# Designing a minibinder against VacJ

A tryptophan, flanked in sequence by an aspartate and a tyrosine, marks the site on bacterial VacJ where this 68-residue minibinder sits. Around it lie a few nonpolar side chains and several more aspartates. All structures and binding changes here are a computational model's predictions, and none has been measured.

Target sequence: MLNRAVLIVRFKQPFVEWVNAADPAPAHTITVADLNDDSSAFLLEVEDESDLDGWLALNGNTLFEEILNDWYTDPGLWPPDRSLAMFRDWCSFELHTVVIDTGSSVLEDDEDEGTL

Starting binder sequence: QLDIDNLSLEEYVEALIEIAEREYKTRGLRAIEFLVRSILEESFKGDPEKFKEAEKILKKLIKEKRSQ

Structure prediction before any mutation:
């Protein structure tokens, strides 16, 4: 069992509308279902669900900006209000505290300054 | 110069990613991924197994770009 929890971030309609408004001429409009087909998972150093609000109060703005940057790298295109309240209005959160690694090999690099 | 008649599937997906990155310089990797996915869906309309294969390659190549 990992000493991390997993946060799943799903997108609500306002986020999807923002994404589509930035695409000048798609042949295909992105839907809520498309965007949430393979939702992002984030490993958090929290012990239980009651810790999530505190974690978001400290880290939520940064996480929201990382998610926005994954779509547009120019901050001028981001919503000007990036408060935690806005993040909760645009996204939903699901925390899982029982996380089991069933692999026997070393975890591959998900982010670091070196290689695995 | 792109010769799509002679590309493997992976080379085709990689070329689409590179073209999208050049045309949409302010788009992040998630936006690039969805744009290319939409092109692949059209390219392989009527061939869902080929589309699934292309989508798997797309996810792999985008993941590699996130690592570097």
């Amino acid at each position: 069992m990992l000493n991390r929890a997993v946060l799943i971030v799903r997108f609500k309609q306002p986020f999807v509308e923002w994404v589509n408004a930035a695409d000048p001429a798609p042949a295909h409009t992105i839907t809520v279902a498309d965007l949430n087909d393979d939702s992002s998972a984030f490993l958090l150093e929290v012990e239980d669900e009651s810790d999530l609000d505190g974690w978001l109060a400290l880290n939520g703005n940064t996480l929201f900006e990382e998610i926005l940057n994954d779509w547009y790298t120019d901050p001028g295109l981001w919503p000007p209000d990036r408060s935690l309240a806005m993040f909760r209005d645009w996204c939903s959160f699901e925390l899982h505290t029982v996380v089991i690694d069933t692999g026997s090999s070393v975890l591959e690099d998900d982010e670091d300054e070196g290689t695995l | 110069q792109l010769d799509i008649d002679n590309l493997s599937l992976e080379e085709y997906v990689e070329a689409l990613i590179e073209i999208a990155e050049r045309e949409y310089k302010t788009r992040g990797l998630r936006a690039i991924e969805f744009l290319v996915r939409s092109i692949l869906e059209e390219s392989f309309k009527g061939d869902p197994e080929k589309f699934k294969e292309a989508e798997k390659i797309l996810k792999k190549l985008i993941k590699e770009k996130r690592s570097q």

At the start, the binder's Thr26, Gly28, Leu29 and Arg30, where a loop runs into helix 2, form backbone hydrogen bonds with the target's Thr73, Trp71 and Asp70. The binder's Ala31 and Phe34 rest on the tryptophan, while its Arg27, Lys59 and Arg66 pair with target aspartates. Each variant is built on and compared with the working design, the best one so far.

## 1. A31S

A31S adds a hydroxyl to the binder's Ala31, which sits in helix 2 against the target's Trp71. Predicted binding is essentially unchanged, and the edit is not kept. Serine rests on the same ring, and its hydroxyl appears to add little.

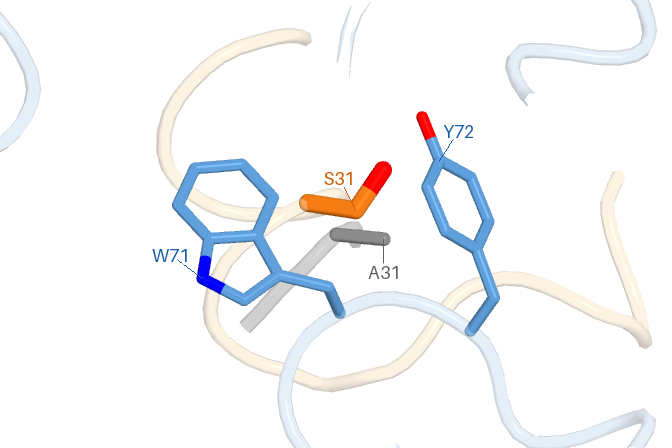
A31S beside the target's Trp71 and Tyr72, with the old side chain in gray, the new one in orange and target residues in blue. The close-ups each come from a single predicted structure, whose polar contacts are dashed; the text counts only contacts that most of the models share.

## 2. R27Q, F34L, R66Q

R27Q replaces the loop arginine that pairs with the target's Asp23 and leans on its Tyr72. F34L shrinks the helix 2 residue covering the target's Ile30, Asp34, Leu35 and Trp71, and R66Q neutralizes the helix 3 partner of its Asp70.

The combination is predicted to weaken binding and is dropped. Gln27 still meets the target's Tyr72, but both salt bridges disappear and Leu34 no longer reaches its Leu35. Poorer charge pairing with an acidic surface may contribute, though the edits cannot be separated here.

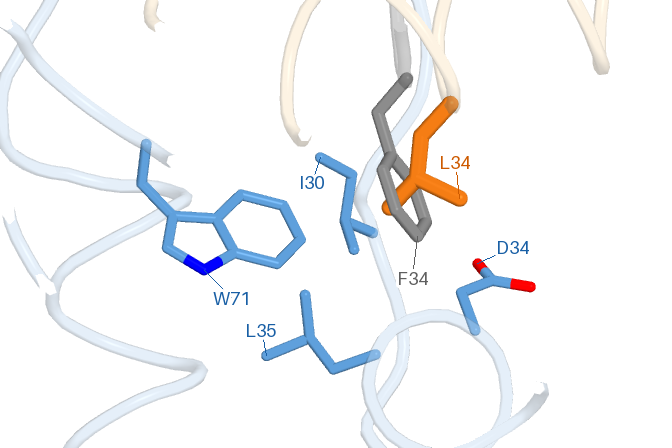
F34L among the target's Ile30, Asp34, Leu35 and Trp71.

## 3. G28Y, F34Y, E41M

G28Y puts a ring on the loop glycine whose backbone bonds to the target's Trp71. F34Y adds a hydroxyl over that same tryptophan, and E41M changes a helix 2 residue with no lasting target contact.

Predicted binding weakens sharply, so the working design stands. The model cannot place this variant reliably. Glycine permits close approach and unusual backbone angles, so a bulky replacement plausibly disturbs the loop.

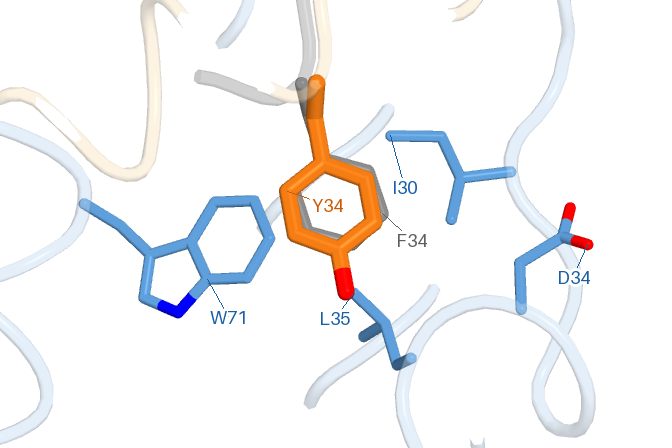
F34Y with the target's Ile30, Asp34, Leu35 and Trp71.

## 4. R27S, R30Y, F34R

R27S shortens the partner of the target's Asp23, and F34R brings charge to its largely nonpolar patch around Trp71. R30Y replaces an arginine early in helix 2 that lies along the target's Asp70 and Trp71 and hydrogen-bonds to its Leu35 backbone.

These edits are predicted to weaken binding and are discarded. No dependable bound arrangement emerges. Burying a charge at binder position 34 could be costly, as could losing the flexible, positive side chain at 30.

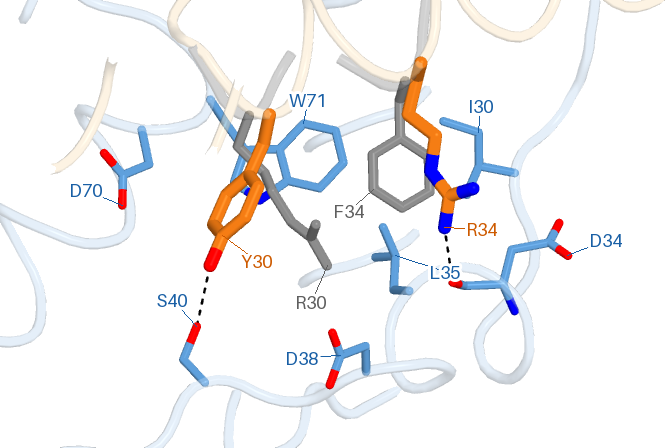
R30Y and F34R near the target's Ile30, Leu35, Asp70 and Trp71.

## 5. Y24L, G28M, A31V

Y24L alters a loop residue with no consistent target partner. G28M and A31V enlarge two residues that meet the target's Trp71, through a backbone bond and through packing respectively.

The model predicts much weaker binding, and nothing carries forward. With the binder's placement uncertain, new contacts cannot be read. As in variant 3, a side chain at binder position 28 is a reasonable suspect, although branched valine may also fit the helix poorly.

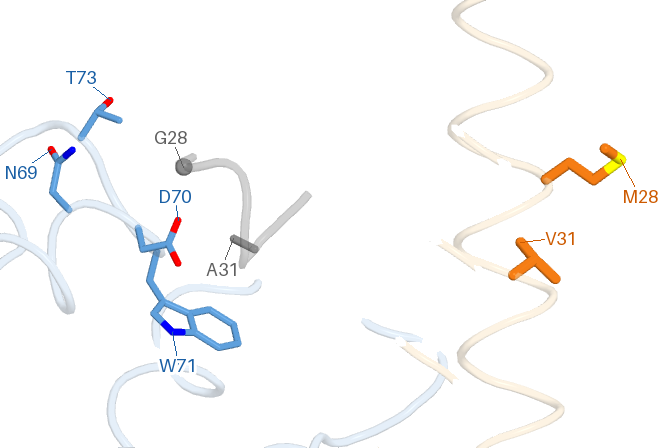
G28M and A31V, laid onto the earlier design's pose, by the target's Asn69, Asp70, Trp71 and Thr73.

## 6. F34M, R66K, S67M

F34M trades the ring on the target's nonpolar patch for a flexible chain. In helix 3, R66K changes the partner of the target's Asp70, and S67M replaces a serine that grazes its Asp109.

The working design stays, as predicted binding hardly moves. Met34 keeps the target's Ile30 and Trp71, Lys66 preserves the salt bridge, and Met67 only brushes the target's Asp110. Retaining nonpolar packing and positive charge may be enough.

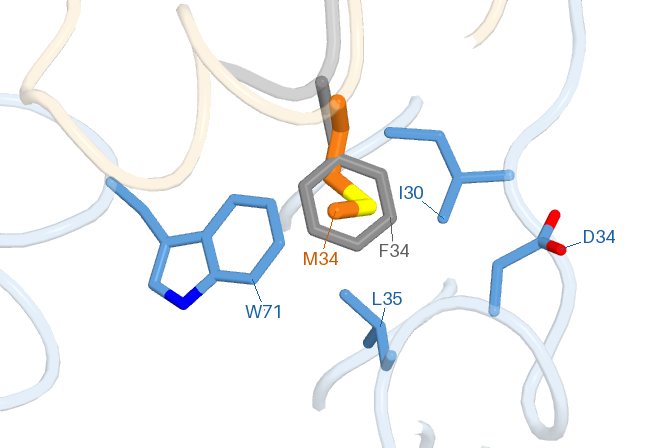
F34M against the target's Ile30, Asp34, Leu35 and Trp71.

## 7. F34M

F34M now comes alone, replacing the phenylalanine that spans the target's Ile30, Asp34, Leu35 and Trp71. No appreciable change in binding is predicted, and phenylalanine remains. Methionine reaches all of these except Leu35, suggesting that the patch does not require an aromatic partner.

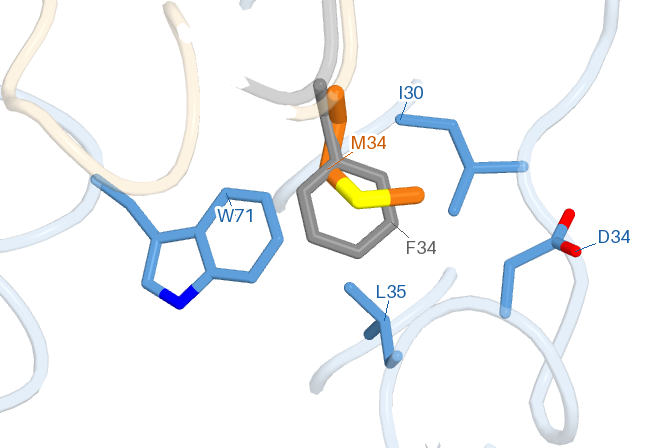
F34M and the target's Ile30, Asp34, Leu35 and Trp71.

## 8. R27T, A31S, R66Q

R27T and R66Q remove the arginines paired with the target's Asp23 and Asp70, while A31S changes the alanine on its Trp71.

Together they are predicted to weaken binding and are set aside. Ser31 hydrogen-bonds to the target's Trp71 backbone and adds contact with its Tyr72, but Thr27 only skims the surface and Gln66 has no regular partner. The new bond apparently fails to offset the losses. R66Q is shared with variant 2, which casts some suspicion on it.

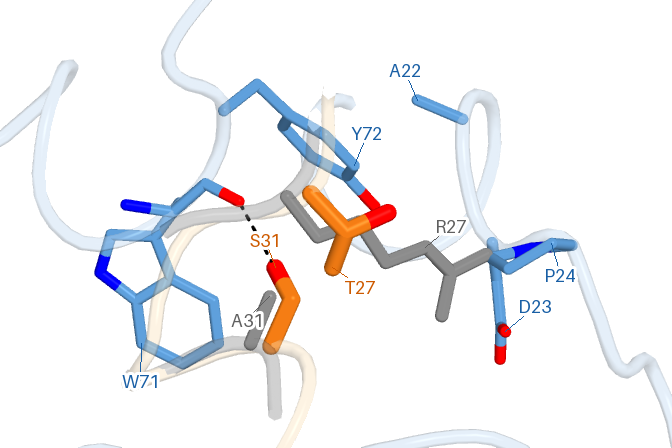
R27T and A31S near the target's Asp23, Pro24, Trp71 and Tyr72.

## 9. R30E, F34I, K59V

R30E reverses the charge lying against the target's Asp70 and Trp71. F34I puts a branched chain on the nonpolar patch, and K59V removes a helix 3 lysine paired with the target's Asp38.

A large loss of binding is predicted, and the variant is abandoned. The model finds no convincing way to seat it. Glutamate is probably repelled by the nearby target aspartates, and removing the lysine could compound the mismatch.

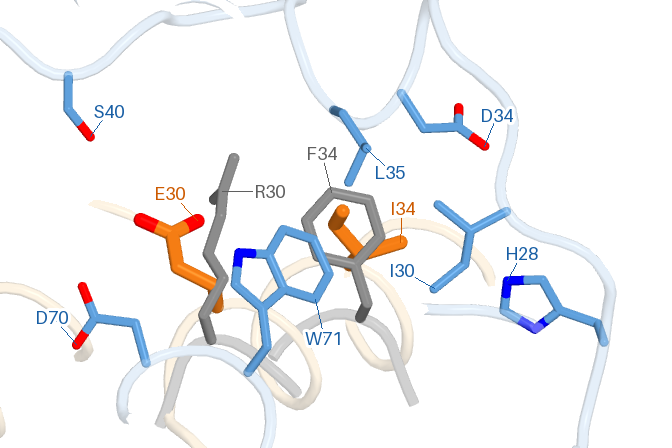
R30E and F34I with the target's Ile30, Leu35, Asp70 and Trp71.

## 10. Y24K, A31Y, S67R

Y24K and S67R add positive charge where the binder has, respectively, no steady contact and a faint one with the target's Asp109. A31Y greatly enlarges the residue on its Trp71.

Predicted binding stays about level, so none is adopted. Lys24 and Arg67 form salt bridges with the target's Asp23 and Asp110. Tyr31 hydrogen-bonds to the target's Asp23 and Asp70 backbone and lies against its Ile30, Trp71 and Tyr72. However, the binder's Arg27 loses the target's Tyr72, and Phe34 loses its Leu35, so gains and losses may cancel.

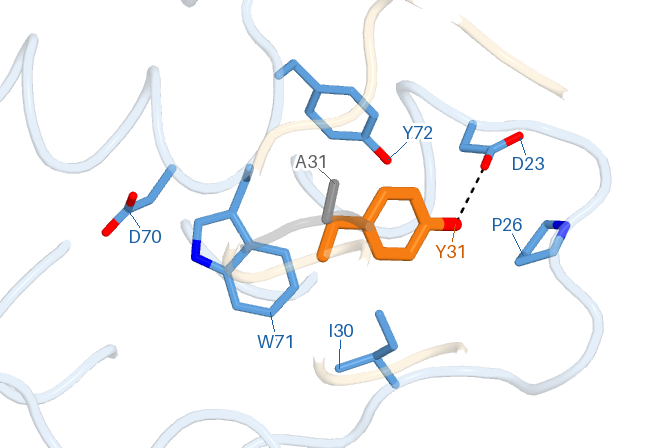
A31Y among the target's Asp23, Ile30, Asp70, Trp71 and Tyr72.

## 11. R27I, F34L, E41P

R27I makes the partner of the target's Asp23 and Tyr72 nonpolar, and F34L trims the residue on its nonpolar patch. E41P places proline in helix 2, at a position without steady target contact.

This set is predicted to weaken binding and goes no further. Ile27 only grazes the target's Trp71 and Thr73, Leu34 holds just its Ile30 and Trp71, and Ala31 gains a backbone bond to its Asp70. Pro41 stays clear of the target but, lacking an amide hydrogen, may distort the helix. Isoleucine may also fit the loop poorly.

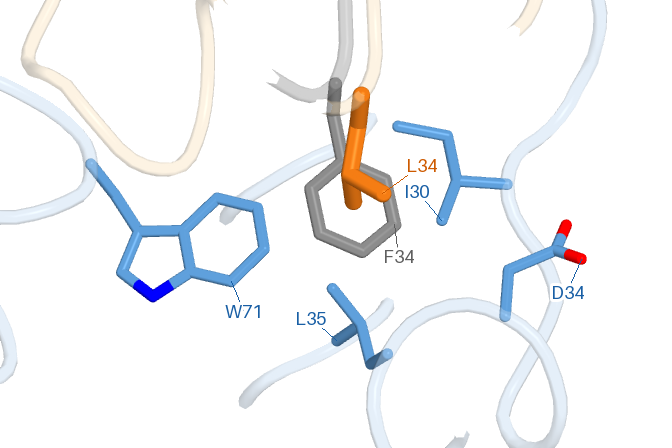
F34L beside the target's Ile30, Asp34, Leu35 and Trp71.

## 12. L29W, R30H, R66I

All three edits affect partners of the target's Asp70. L29W and R30H change helix 2 residues bonded to its backbone, and R66I replaces the arginine paired with its side chain.

Weaker binding is predicted, leaving the working design in place. The modelled complex is too uncertain to show contacts, but removing two positive charges beside an aspartate is a plausible cause.

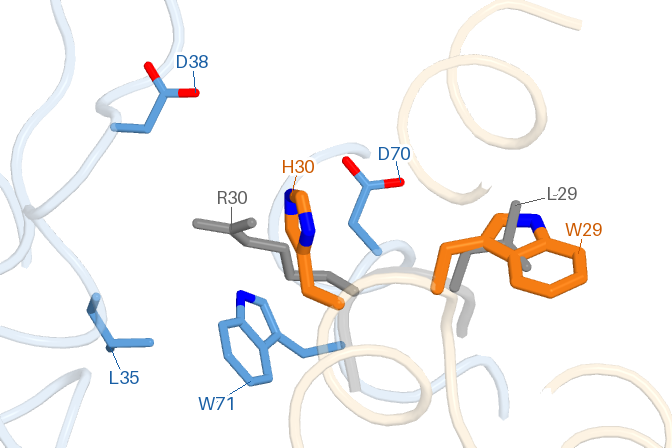
R30H and L29W near the target's Leu35, Asp38, Asp70 and Trp71.

## 13. F34L

F34L by itself replaces the ring touching the target's Ile30, Asp34, Leu35 and Trp71. The edit is predicted to leave binding much as it is, and is not retained. Leucine covers all but Ile30, which seems sufficient. The predicted losses in variants 2 and 11 therefore probably involve their other edits.

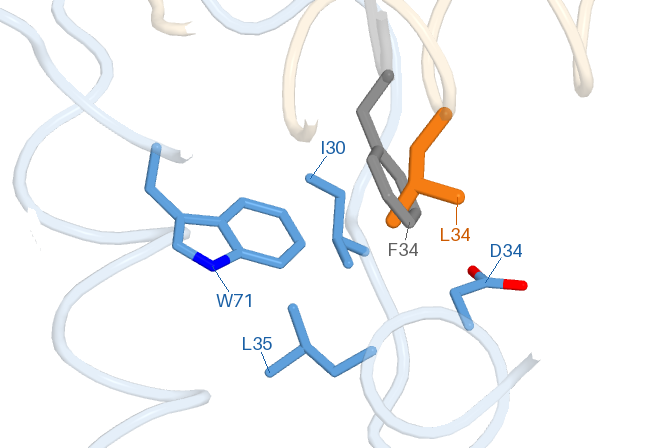
F34L with the target's Ile30, Asp34, Leu35 and Trp71.

## 14. K25P, R30K, S38F

K25P puts proline at a loop position that brushes the target's Thr73. R30K changes the arginine that lies on the target's Asp70 and Trp71 and bonds to its Leu35. S38F enlarges a helix 2 serine that scarcely reaches the target's His28.

The variant is predicted to strengthen binding and becomes the working design. Phe38 rests on the target's His28 and Ile30, Lys30 keeps the arginine's contacts except the bond to Leu35, and Pro25 remains marginal. Phenylalanine may extend the buried surface and proline may stiffen the loop, but no single edit can take the credit.

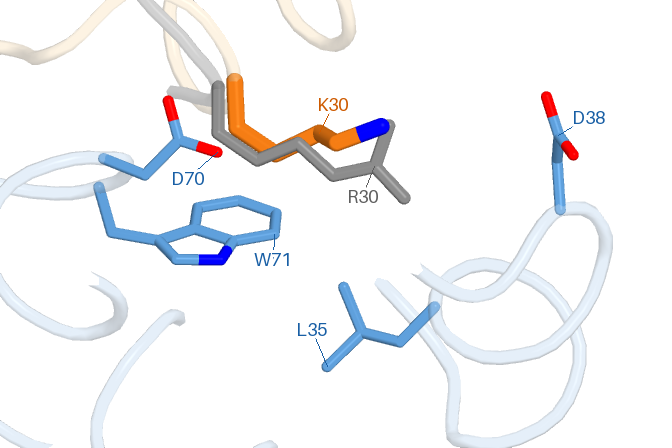
R30K beside the target's Leu35, Asp38, Asp70 and Trp71.

## 15. F34Y, K59E, R66Y

F34Y adds a hydroxyl over the nonpolar patch. K59E reverses a charge that now only skirts the target's Asp37 and Asp38, and R66Y replaces the arginine paired with its Asp70.

Binding is predicted to weaken, so variant 14 remains the working design. Tyr34 keeps its packing and bonds to the target's Asp34 backbone, Tyr66 touches and hydrogen-bonds to its Asp70, and Glu59 finds no stable partner. The added hydrogen bonds probably cannot repay the lost attraction to this acidic surface.

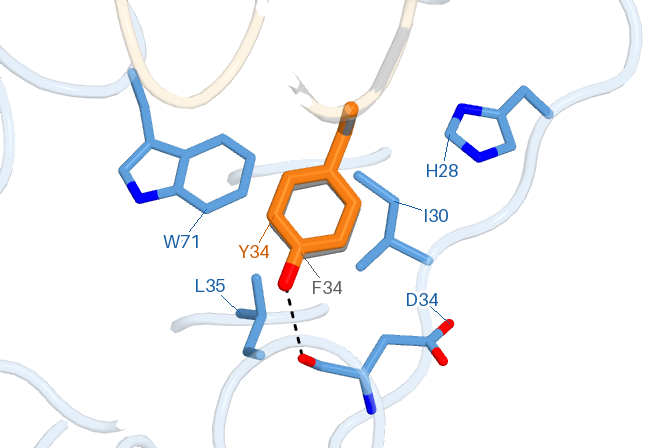
F34Y among the target's His28, Ile30, Asp34, Leu35 and Trp71.

## 16. G28Y, K30L, F34A

These edits surround the target's Trp71. G28Y enlarges the glycine bonded to its backbone, K30L neutralizes the lysine lying on it and Asp70, and F34A removes the ring covering it.

They are predicted to weaken binding greatly and are rejected. No trustworthy placement results. A crowded loop, lost charge and lost packing could each contribute.

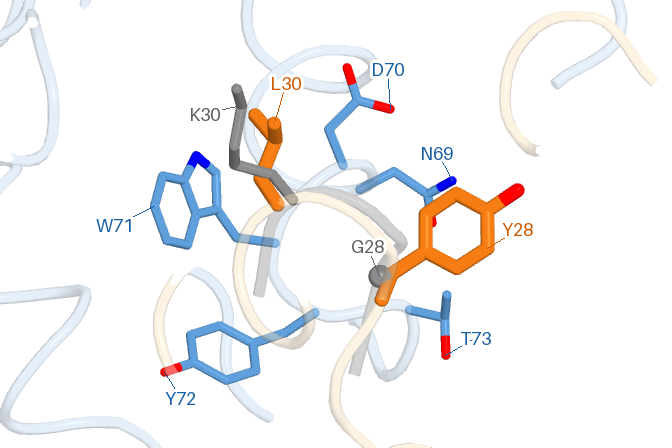
G28Y and K30L by the target's Asn69, Asp70, Trp71, Tyr72 and Thr73.

## 17. R27M

R27M substitutes an uncharged, unbranched chain for the loop arginine that pairs with the target's Asp23 and leans on its Tyr72.

This single edit is predicted to strengthen binding and joins the working design. Met27 settles on the target's Pro24, as does the binder's Tyr24, and Ala31 gains contact with the target's Tyr72. Nonpolar packing here seems worth more than the salt bridge, whose charges water can also satisfy. The earlier variants edited at this position thus probably suffer from something beyond losing that bridge.

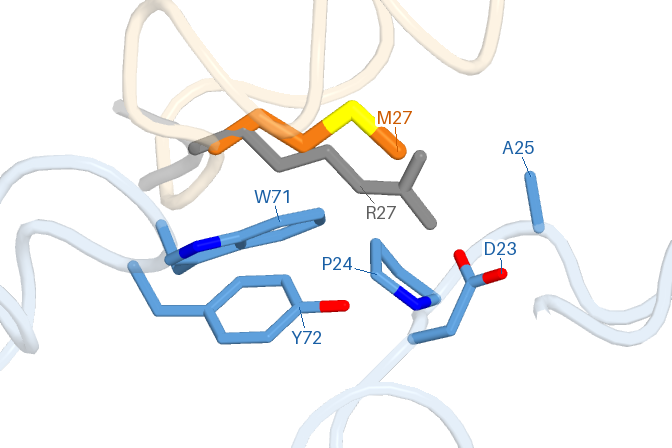
R27M near the target's Asp23, Pro24, Ala25, Trp71 and Tyr72.

## 18. S67A

S67A removes the hydroxyl from a helix 3 serine that now rests against the target's Asp110. Predicted binding is about the same, and serine stays. Alanine makes the same contact, so the hydroxyl appears unimportant.

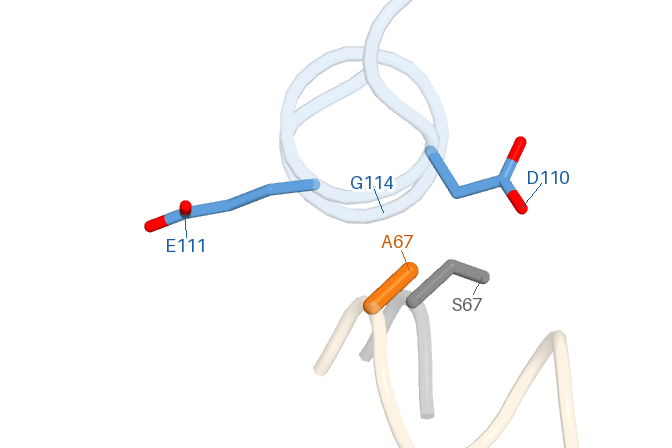
S67A with the target's Asp110, Glu111 and Gly114.

## The final design and what VacJ wants

The best design is variant 17, which carries K25P, R27M, R30K and S38F. It is predicted to bind far more strongly than the starting design, and its interface is modelled with confidence.

Final binder sequence: QLDIDNLSLEEYVEALIEIAEREYPTMGLKAIEFLVRFILEESFKGDPEKFKEAEKILKKLIKEKRSQ

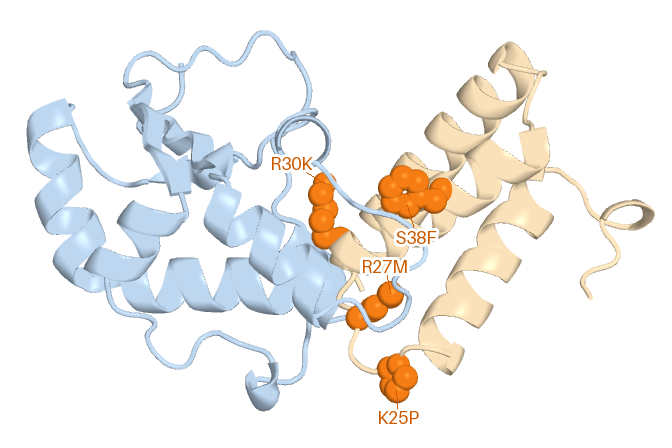
The final complex, with the target in pale blue, the binder in pale orange and side chains that differ from the start as orange spheres.

The predictions favor a binder whose positions 26 and 28 to 30 pair their backbone with the target's Thr73, Trp71 and Asp70. Within that stretch they favor glycine at 28 and lysine or arginine at 30. Every variant departing from either choice loses its reliable placement, though always alongside other edits.

Nonpolar packing surrounds this anchor. Methionine at binder position 27, against the target's Pro24, is the only improvement traced to one edit. Position 34 accepts phenylalanine, leucine or methionine over the target's Trp71, and phenylalanine at 38, on its His28, belongs to a favored combination. Alanine suffices at 31, where serine and, in combination, tyrosine are tolerated.

On helix 3, the predictions favor lysine at 59 and arginine or lysine at 66, facing the target's Asp38 and Asp70, while position 67 is permissive. On the evidence of combined edits, they argue against bulk at binder position 28, acidic residues at 30 or 59, a charged or very small residue at 34, an uncharged one at 66, and proline within helix 2.